Scientist: The target is a helix-turn-helix transcriptional regulator from a Chloroflexota bacterium: MKTGSSAPRVWLNPVAVWELLDRLDISQNQLARLAGISPGHLSLLMNGKRSPAPGVRRRLMKALGVDDFHVLFVMERPAAADWSAETTTTPKRKKGDTQGHSE

The starting antibody Fv, numbered sequentially along each chain, is: VH: EVQLVQSGAEVKKPGASVKVSCKASGYTSKLSITYWVRQAPGQGLEWIGEIFLPVLITNFNEKFKSRATLTVDTSTSTAYLELSSLRSEDTAVYYCARLSGDIYWGQGTLVTVSS VL: DIQMTQSPSSLSASVGDRVTITCKASQNTDSTGAWFQQKPGKAPKGLIRSVTTLYSGVPSRFSGSGSGTDFTLTISSLQPEDFATYYCQQKGDTTLTFGQGTKVEIK

Modelled complex:
């Protein structure tokens, strides 16, 4: 999904972050300092309340020593029902992600 | 298995500097913390500072902040502590420790500061 | 700066005894308490991190507990190899402090 304004949203995987914090025996606040973001900002990312911007994603990857984007982040997928419901003669499928997942 | 090997004992005069090395061997994670800790004769453990890999950010005990420098040479997997303006009170065994899941300690480096 | 007060400063115990060492931090340290063992002439050895988590290879007779400013190391049944000095450690956001140590001696 690499279309312009309809690009899927990116979310931080909090389980992956907790594993790495445990490996370093550091707190979430210490990670925020290492990544150059506020503790409140990191809390919103960890709780799924905010999507991390590209710069924030790069800083978190650097602070945690992660080279693979998919170790720390997941991409939101469109619901299959939303795509299949555009015909007016067929009942719309429930709004959400499409059947197709990106590879 | 990770092993940390430190440089040998040093004898210094007041006002000099010392640079202690800490070389890691065996499998080591890119994500780690290296701690520097010292122990004066008959005394407890005293934290000097720490350096985070791979970001290379440092934190220091305020007592040492003006005199201590922490560096890492990633090509040789060697951490360094440099302590300047030495005083007799700096006589101690200096330890490195590396944390990444488990914690490993170097054998210690005796630094003696005497006139 | 976090100050740490470790109690007692020393104790005498027999093999098989339950030993408890306490550590009180001057500030809440957000669950970053650790414990280390040191024998004379040797480097410290990690016992516990994150208040309760044992490092690899540490016997289950060692346990940690506590919250906020108060932390405890317990040895459920003291063994001959446990006679050593024990240090607590706490982390703040940019600081790290050791307790003064507790020497555990054979009675």
């Amino acid at each position: 999904m690499k279309t312009g304004s309809s690009a899927p949203r990116v979310w931080l995987n909090p389980v992956a972050v907790w594993e790495l914090l445990d490996r370093l025996d550091i707190s979430q606040n210490q990670l925020a300092r290492l990544a150059g973001i506020s503790p409140g900002h990191l809390s919103l990312l960890m709780n799924g309340k905010r999507s991390p911007a590209p710069g924030v994603r790069r800083r978190l990857m650097k602070a945690l020593g992660v080279d693979d984007f998919h170790v720390l982040f997941v991409m939101e997928r469109p619901a299959a029902a939303d795509w299949s419901a555009e015909t007016t003669t067929t009942p719309k499928r429930k709004k959400g992600d499409t059947q197709g997942h990106s590879e | 298995e990770v092993q940390l090997v430190q440089s040998g004992a040093e004898v210094k005069k007041p006002g000099a500097s010392v640079k202690v090395s800490c070389k890691a061997s065996g499998y080591t994670s890119k994500l780690s913390i290296t701690y520097w800790v010292r122990q004066a004769p008959g005394q407890g453990l005293e934290w000097i500072g720490e350096i985070f890999l791979p970001v290379l950010i440092t934190n220091f005990n305020e007592k040492f902040k003006s005199r201590a420098t922490l560096t890492v040479d990633t090509s040789t997997s060697t951490a360094y502590l440099e302590l300047s303006s030495l005083r007799s009170e700096d006589t101690a065994v200096y330890y490195c420790a590396r944390l990444s899941g488990d914690i490993y300690w170097g054998q210690g480096t005796l630094v003696t500061v005497s006139s | 700066d976090i100050q740490m007060t470790q109690s007692p400063s020393s104790l005498s115990a027999s093999v098989g005894d339950r030993v408890t060492i306490t550590c009180k931090a001057s500030q809440n340290t957000d669950s970053t308490g650790a414990w280390f063992q040191q024998k004379p002439g040797k480097a410290p050895k990690g016992l516990i991190r994150s208040v309760t988590t044992l490092y690899s290879g540490v016997p289950s007779r060692f346990s940690g507990s506590g919250s906020g400013t108060d932390f405890t190391l317990t040895i459920s049944s003291l063994q001959p190899e446990d006679f050593a000095t024990y240090y607590c450690q706490q982390k703040g956001d940019t600081t790290l402090t050791f307790g003064q140590g507790t020497k555990v001696e054979i009675k």

How does it sit?

Colleague: VH L31, I33, F52, I57 and L99 cover the target's leucines, L20, L24, L34 and L64. VL R49, S50 and K91 make polar contacts around target D22 and D25. All structures and binding changes here are computed predictions, not measurements.

Scientist: After VH V55->W, does the binder bind more or less avidly?

Colleague: Much less avidly, the model predicts. Valine rests against target K62 and A63, where tryptophan may be too bulky. The variant has no reliable pose to check.

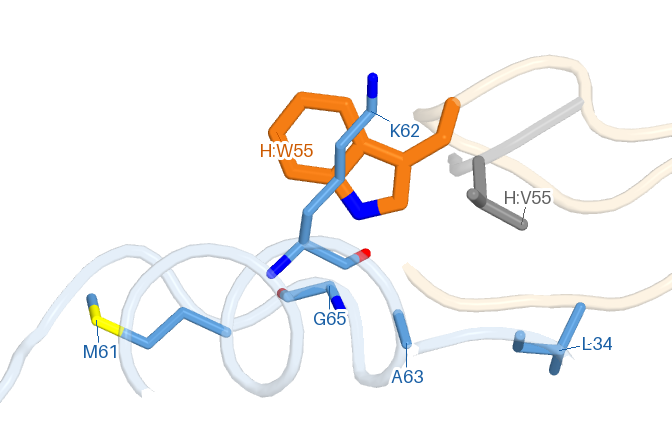
VH V55->W near target K62 and A63, with old side chains gray, new ones orange and target residues blue. Only one of the repeated predictions is pictured each time, with dashes for its possible hydrogen bonds; only those that persist from model to model count as bonds in the text.

Scientist: Tell me whether VH L31->F + VH G101->Y gains or loses affinity.

Colleague: It loses a great deal of predicted affinity. In the parent sequence, our best so far, VH L31 nestles among target L20, L24 and L64, and VH G101 hydrogen-bonds to target R23, backbone to backbone. Either ring could crowd its site, but the new pose is uncertain.

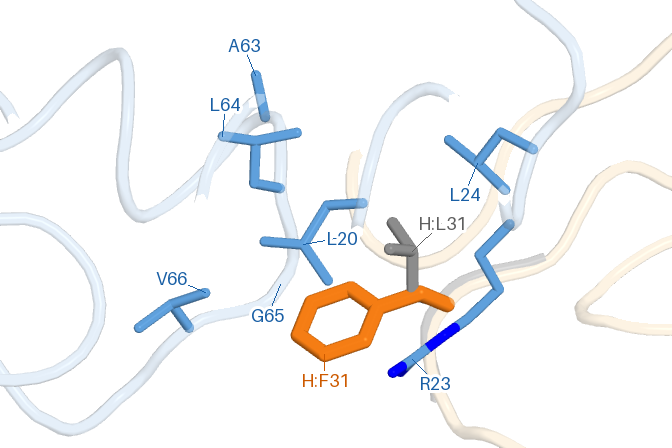
VH L31->F, overlaid on the parent pose, near target L20, L24 and L64.

Scientist: Does VL T94->D lose affinity?

Colleague: No, predicted affinity is preserved. Packing against target R33 becomes a salt bridge, whose benefit may be offset by stripping water from the charges. We keep threonine.

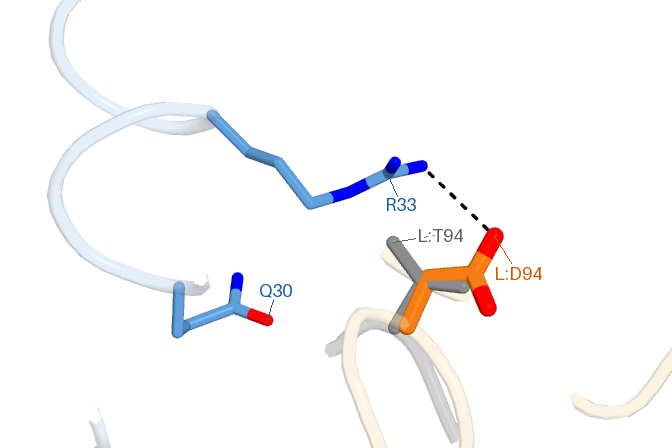
VL T94->D near target Q30 and R33, with the old binder overlaid on the new pose.

Scientist: After VH L31->Y + VH I33->Y, is binding more or less avid?

Colleague: Far less avid in the prediction, with no trustworthy pose. Both original residues touch target L24, and large rings with polar hydroxyls may fit that greasy patch poorly.

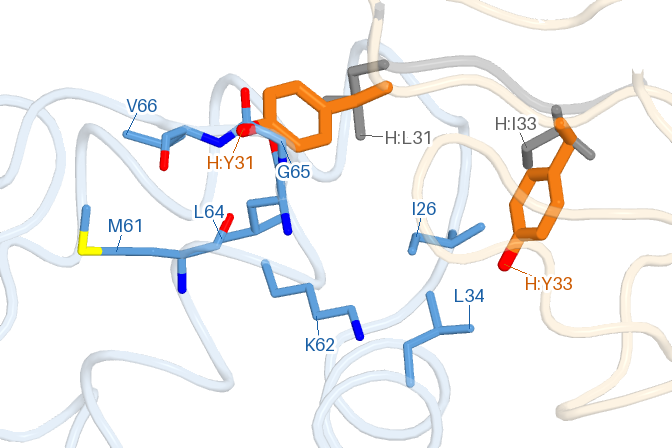
VH L31->Y + VH I33->Y, overlaid on the parent pose, near target I26, L34 and L64.

Scientist: Does VH F52->R + VH N59->L + VH G101->R + VL D93->E gain or lose affinity?

Colleague: A heavy loss is predicted. VH N59 and VL D93 contribute little contact, but arginines replace both the ring against target L34 and the glycine beside positively charged target R23. Those are plausible culprits, though this round yields no dependable pose and isolates nothing.

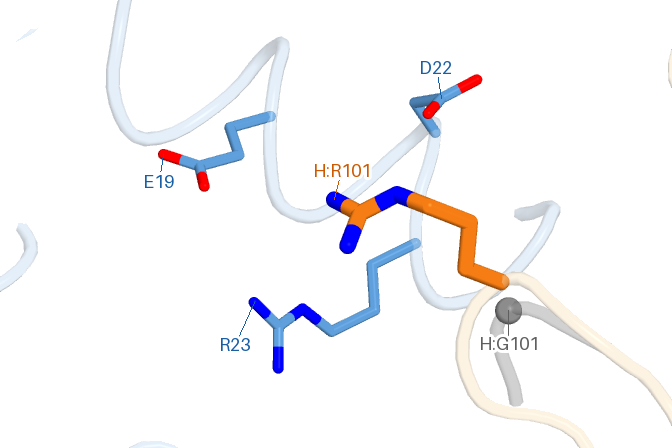
VH G101->R near target E19, D22 and R23.

Scientist: Does VH F52->M + VL K91->R lose affinity?

Colleague: Yes, predicted affinity falls sharply, and the placement becomes uncertain. Flexible methionine may cover target L34 less well than a ring, or arginine may disturb the lysine's hydrogen bond to the target's D25 backbone.

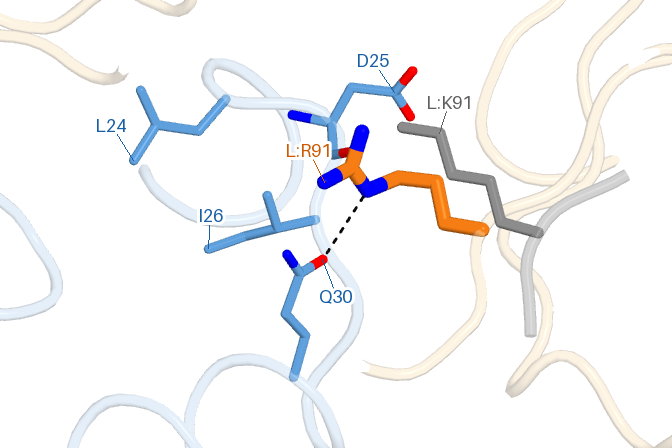
VL K91->R near target L24, D25, I26 and Q30.

Scientist: After VL D30->W + VL S50->F, does it bind more or less avidly?

Colleague: Much less avidly, by the prediction. VL D30 only grazes target S27, but VL S50 hydrogen-bonds to target D25, and phenylalanine has no hydroxyl to offer. Without a credible pose, that explanation is tentative.

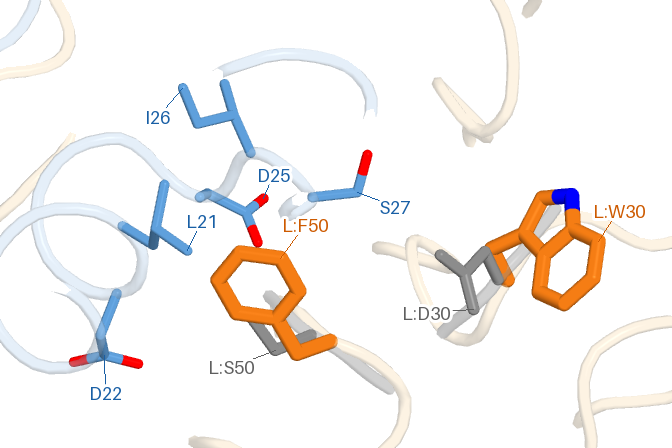
VL D30->W + VL S50->F, overlaid on the parent pose, near target D22, D25 and S27.

Scientist: Tell me whether VH L99->K + VL G92->N gains or loses affinity.

Colleague: It gains substantially in predicted affinity and becomes the parent sequence. Lysine's hydrocarbon stem keeps the contact with target L24, while its charged tip pairs with target D25, as VL R49 now does too. VH F52 reaches target Q30 and VH V55 reaches target L34, though VL T94 leaves target R33. VL N92 has no lasting contact, so lysine is the likelier contributor, but neither replacement is tried alone.

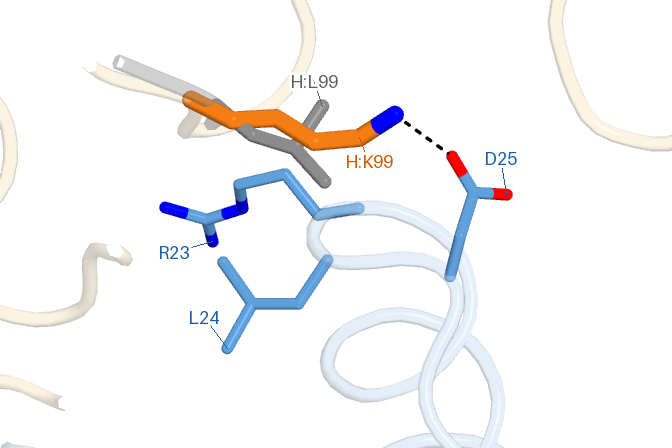
VH L99->K near target R23, L24 and D25.

Scientist: Does VH S29->T + VH L31->I + VH G101->S + VL T94->H lose affinity?

Colleague: Yes, the computed loss is large. VH T29 drops the serine's hydrogen bond to target R23, VH S101 loses the backbone bond to that residue, and VH I31 misses target L20. VH K99 also slips off target L24. VL H94 touches target R33, apparently without compensating.

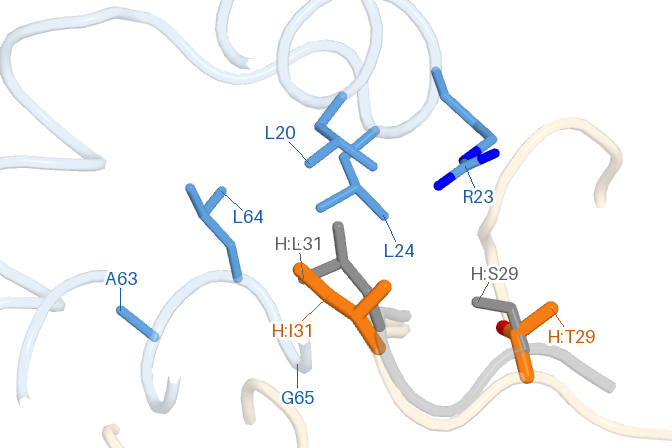
VH L31->I + VH S29->T near target L20, R23, L24 and L64.

Scientist: After VH P54->S, is binding more or less avid?

Colleague: More avid, the model suggests, so this is the new parent sequence. Proline leans on target G65, whereas serine hydrogen-bonds to the target's A63 backbone. Unlike proline, it can donate hydrogen bonds, which probably suits this helix end. VH F52 also picks up target I26.

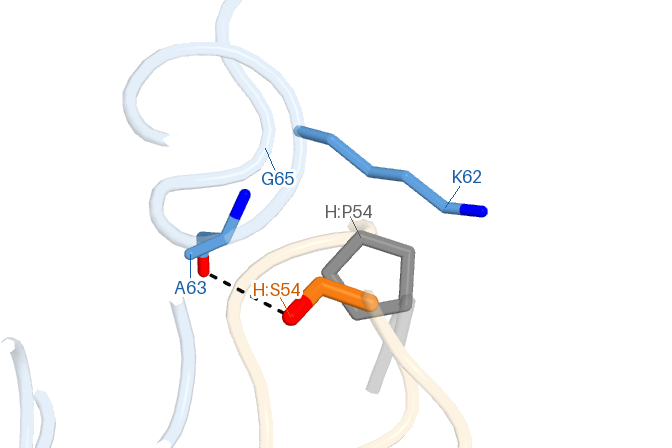
VH P54->S near target K62, A63 and G65.

Scientist: Does VL D30->N gain or lose affinity?

Colleague: Neither; predicted affinity is about the same. Neither residue engages the target steadily, so the charge seems unimportant. The parent sequence stays.

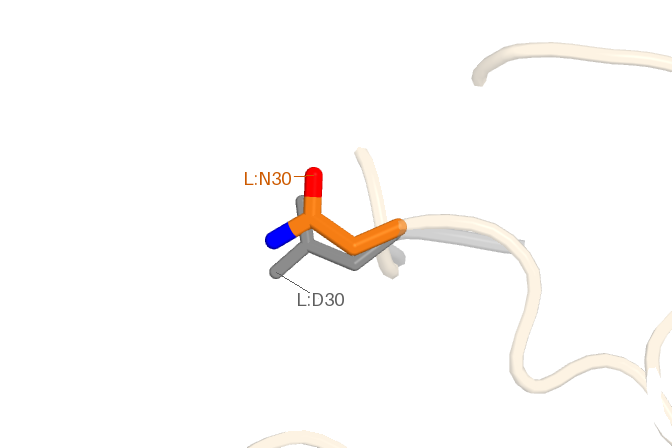
VL D30->N, with no target residue close enough to draw.

Scientist: Does VH G101->S lose affinity on its own?

Colleague: Yes, a loss is predicted. The backbone bond to target R23 fades to a glancing contact. VH K99 bonds to that backbone instead but stops packing against target L24 and D25. Even a small side chain seems to unsettle this loop, consistent with the earlier losses involving this glycine.

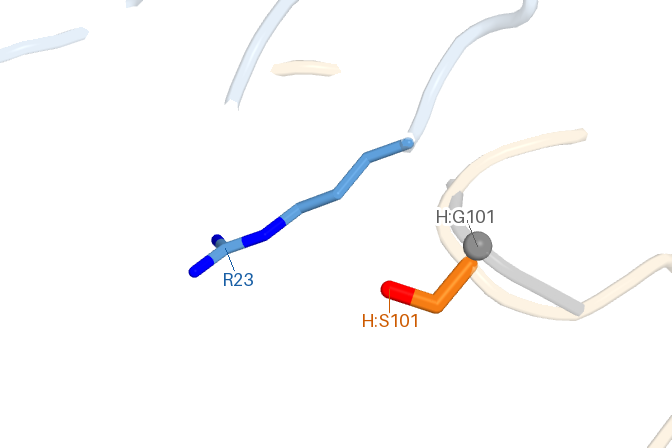
VH G101->S near target R23.

Scientist: After VL K91->R alone, is binding more or less avid?

Colleague: Apparently neither; modelled binding looks unchanged, so we keep lysine. It now only brushes the target, while arginine packs against target I26, and VL D93 and T94 gain contacts with target N29 and R33. This casts suspicion on VH F52->M in the earlier pair, though the parent sequence differs.

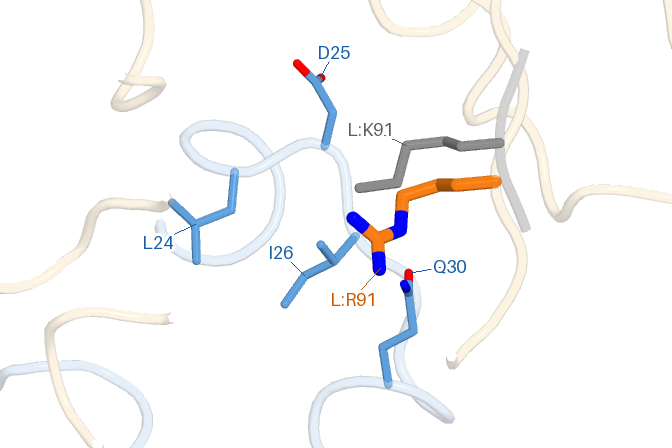
VL K91->R near target L24, D25, I26 and Q30.

Scientist: Tell me whether VL V51->K gains or loses affinity.

Colleague: Neither, according to the prediction. Valine and lysine both lack steady target contact, so the added charge seems to find no partner. We keep valine.

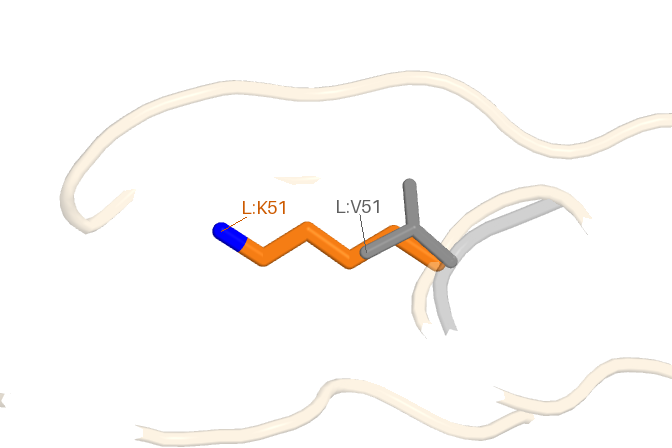
VL V51->K, with no target residue near enough to show.

Scientist: Does VH T34->L + VL D30->N + VL K91->R + VL D93->E lose affinity?

Colleague: No, it gains predicted affinity, and all four carry forward. VL D93 hydrogen-bonds to target S27 and touches Q30; the longer glutamate packs against target N29 and Q30, bonding to Q30 through its own backbone. VL T94 regains target R33, while VH N59 loses its bond there and VH V55 leaves target L34. VL N30 and R91, each neutral alone, only skim the target, and VH L34 makes no steady contact. Glutamate may explain the gain, but it is not isolated.

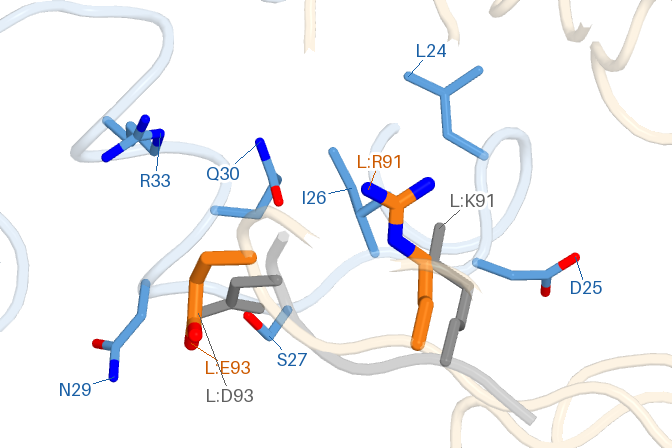
VL D93->E + VL K91->R near target D25, I26, S27, N29 and Q30.

Scientist: Which design is best overall?

Colleague: That one, with a confidently modelled interface and much stronger predicted binding than the start: VH: EVQLVQSGAEVKKPGASVKVSCKASGYTSKLSILYWVRQAPGQGLEWIGEIFLSVLITNFNEKFKSRATLTVDTSTSTAYLELSSLRSEDTAVYYCARKSGDIYWGQGTLVTVSS VL: DIQMTQSPSSLSASVGDRVTITCKASQNTNSTGAWFQQKPGKAPKGLIRSVTTLYSGVPSRFSGSGSGTDFTLTISSLQPEDFATYYCQQRNETTLTFGQGTKVEIK

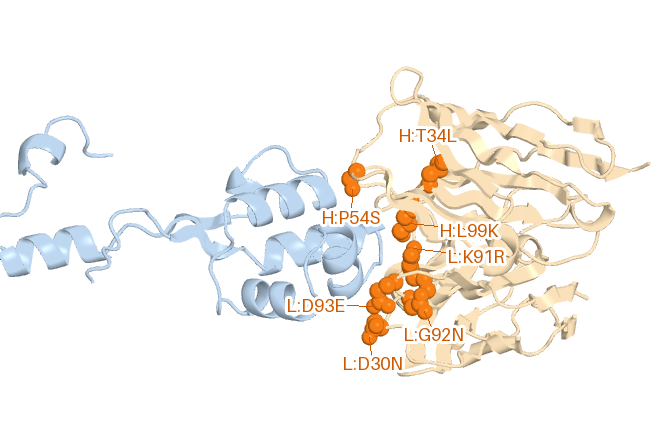
The final complex, with the target pale blue, the binder pale orange and side chains that differ from the start as orange spheres.

Scientist: What does this target want from a binder?

Colleague: The predictions favor hydrophobic cover for its leucines: aliphatic side chains at VH 31, 33, 55 and 57, and phenylalanine at VH 52. Its acidic D22 and D25 suit the positive charges of VL R49 and VH K99, plus the hydroxyl of VL S50. Its backbone pairs with small residues, VH G101 at R23 and VH S54 at A63. At the rim, VL E93 meets target N29 and Q30, and VH K30 pairs with target D67.

The predictions argue against tryptophan at VH 55, any replacement tried at VH 101 and, less certainly, new aromatic rings at VH 31, VH 33 or VL 50. Changing charge alone at VL 30, 51 or 94 is expected to bring little.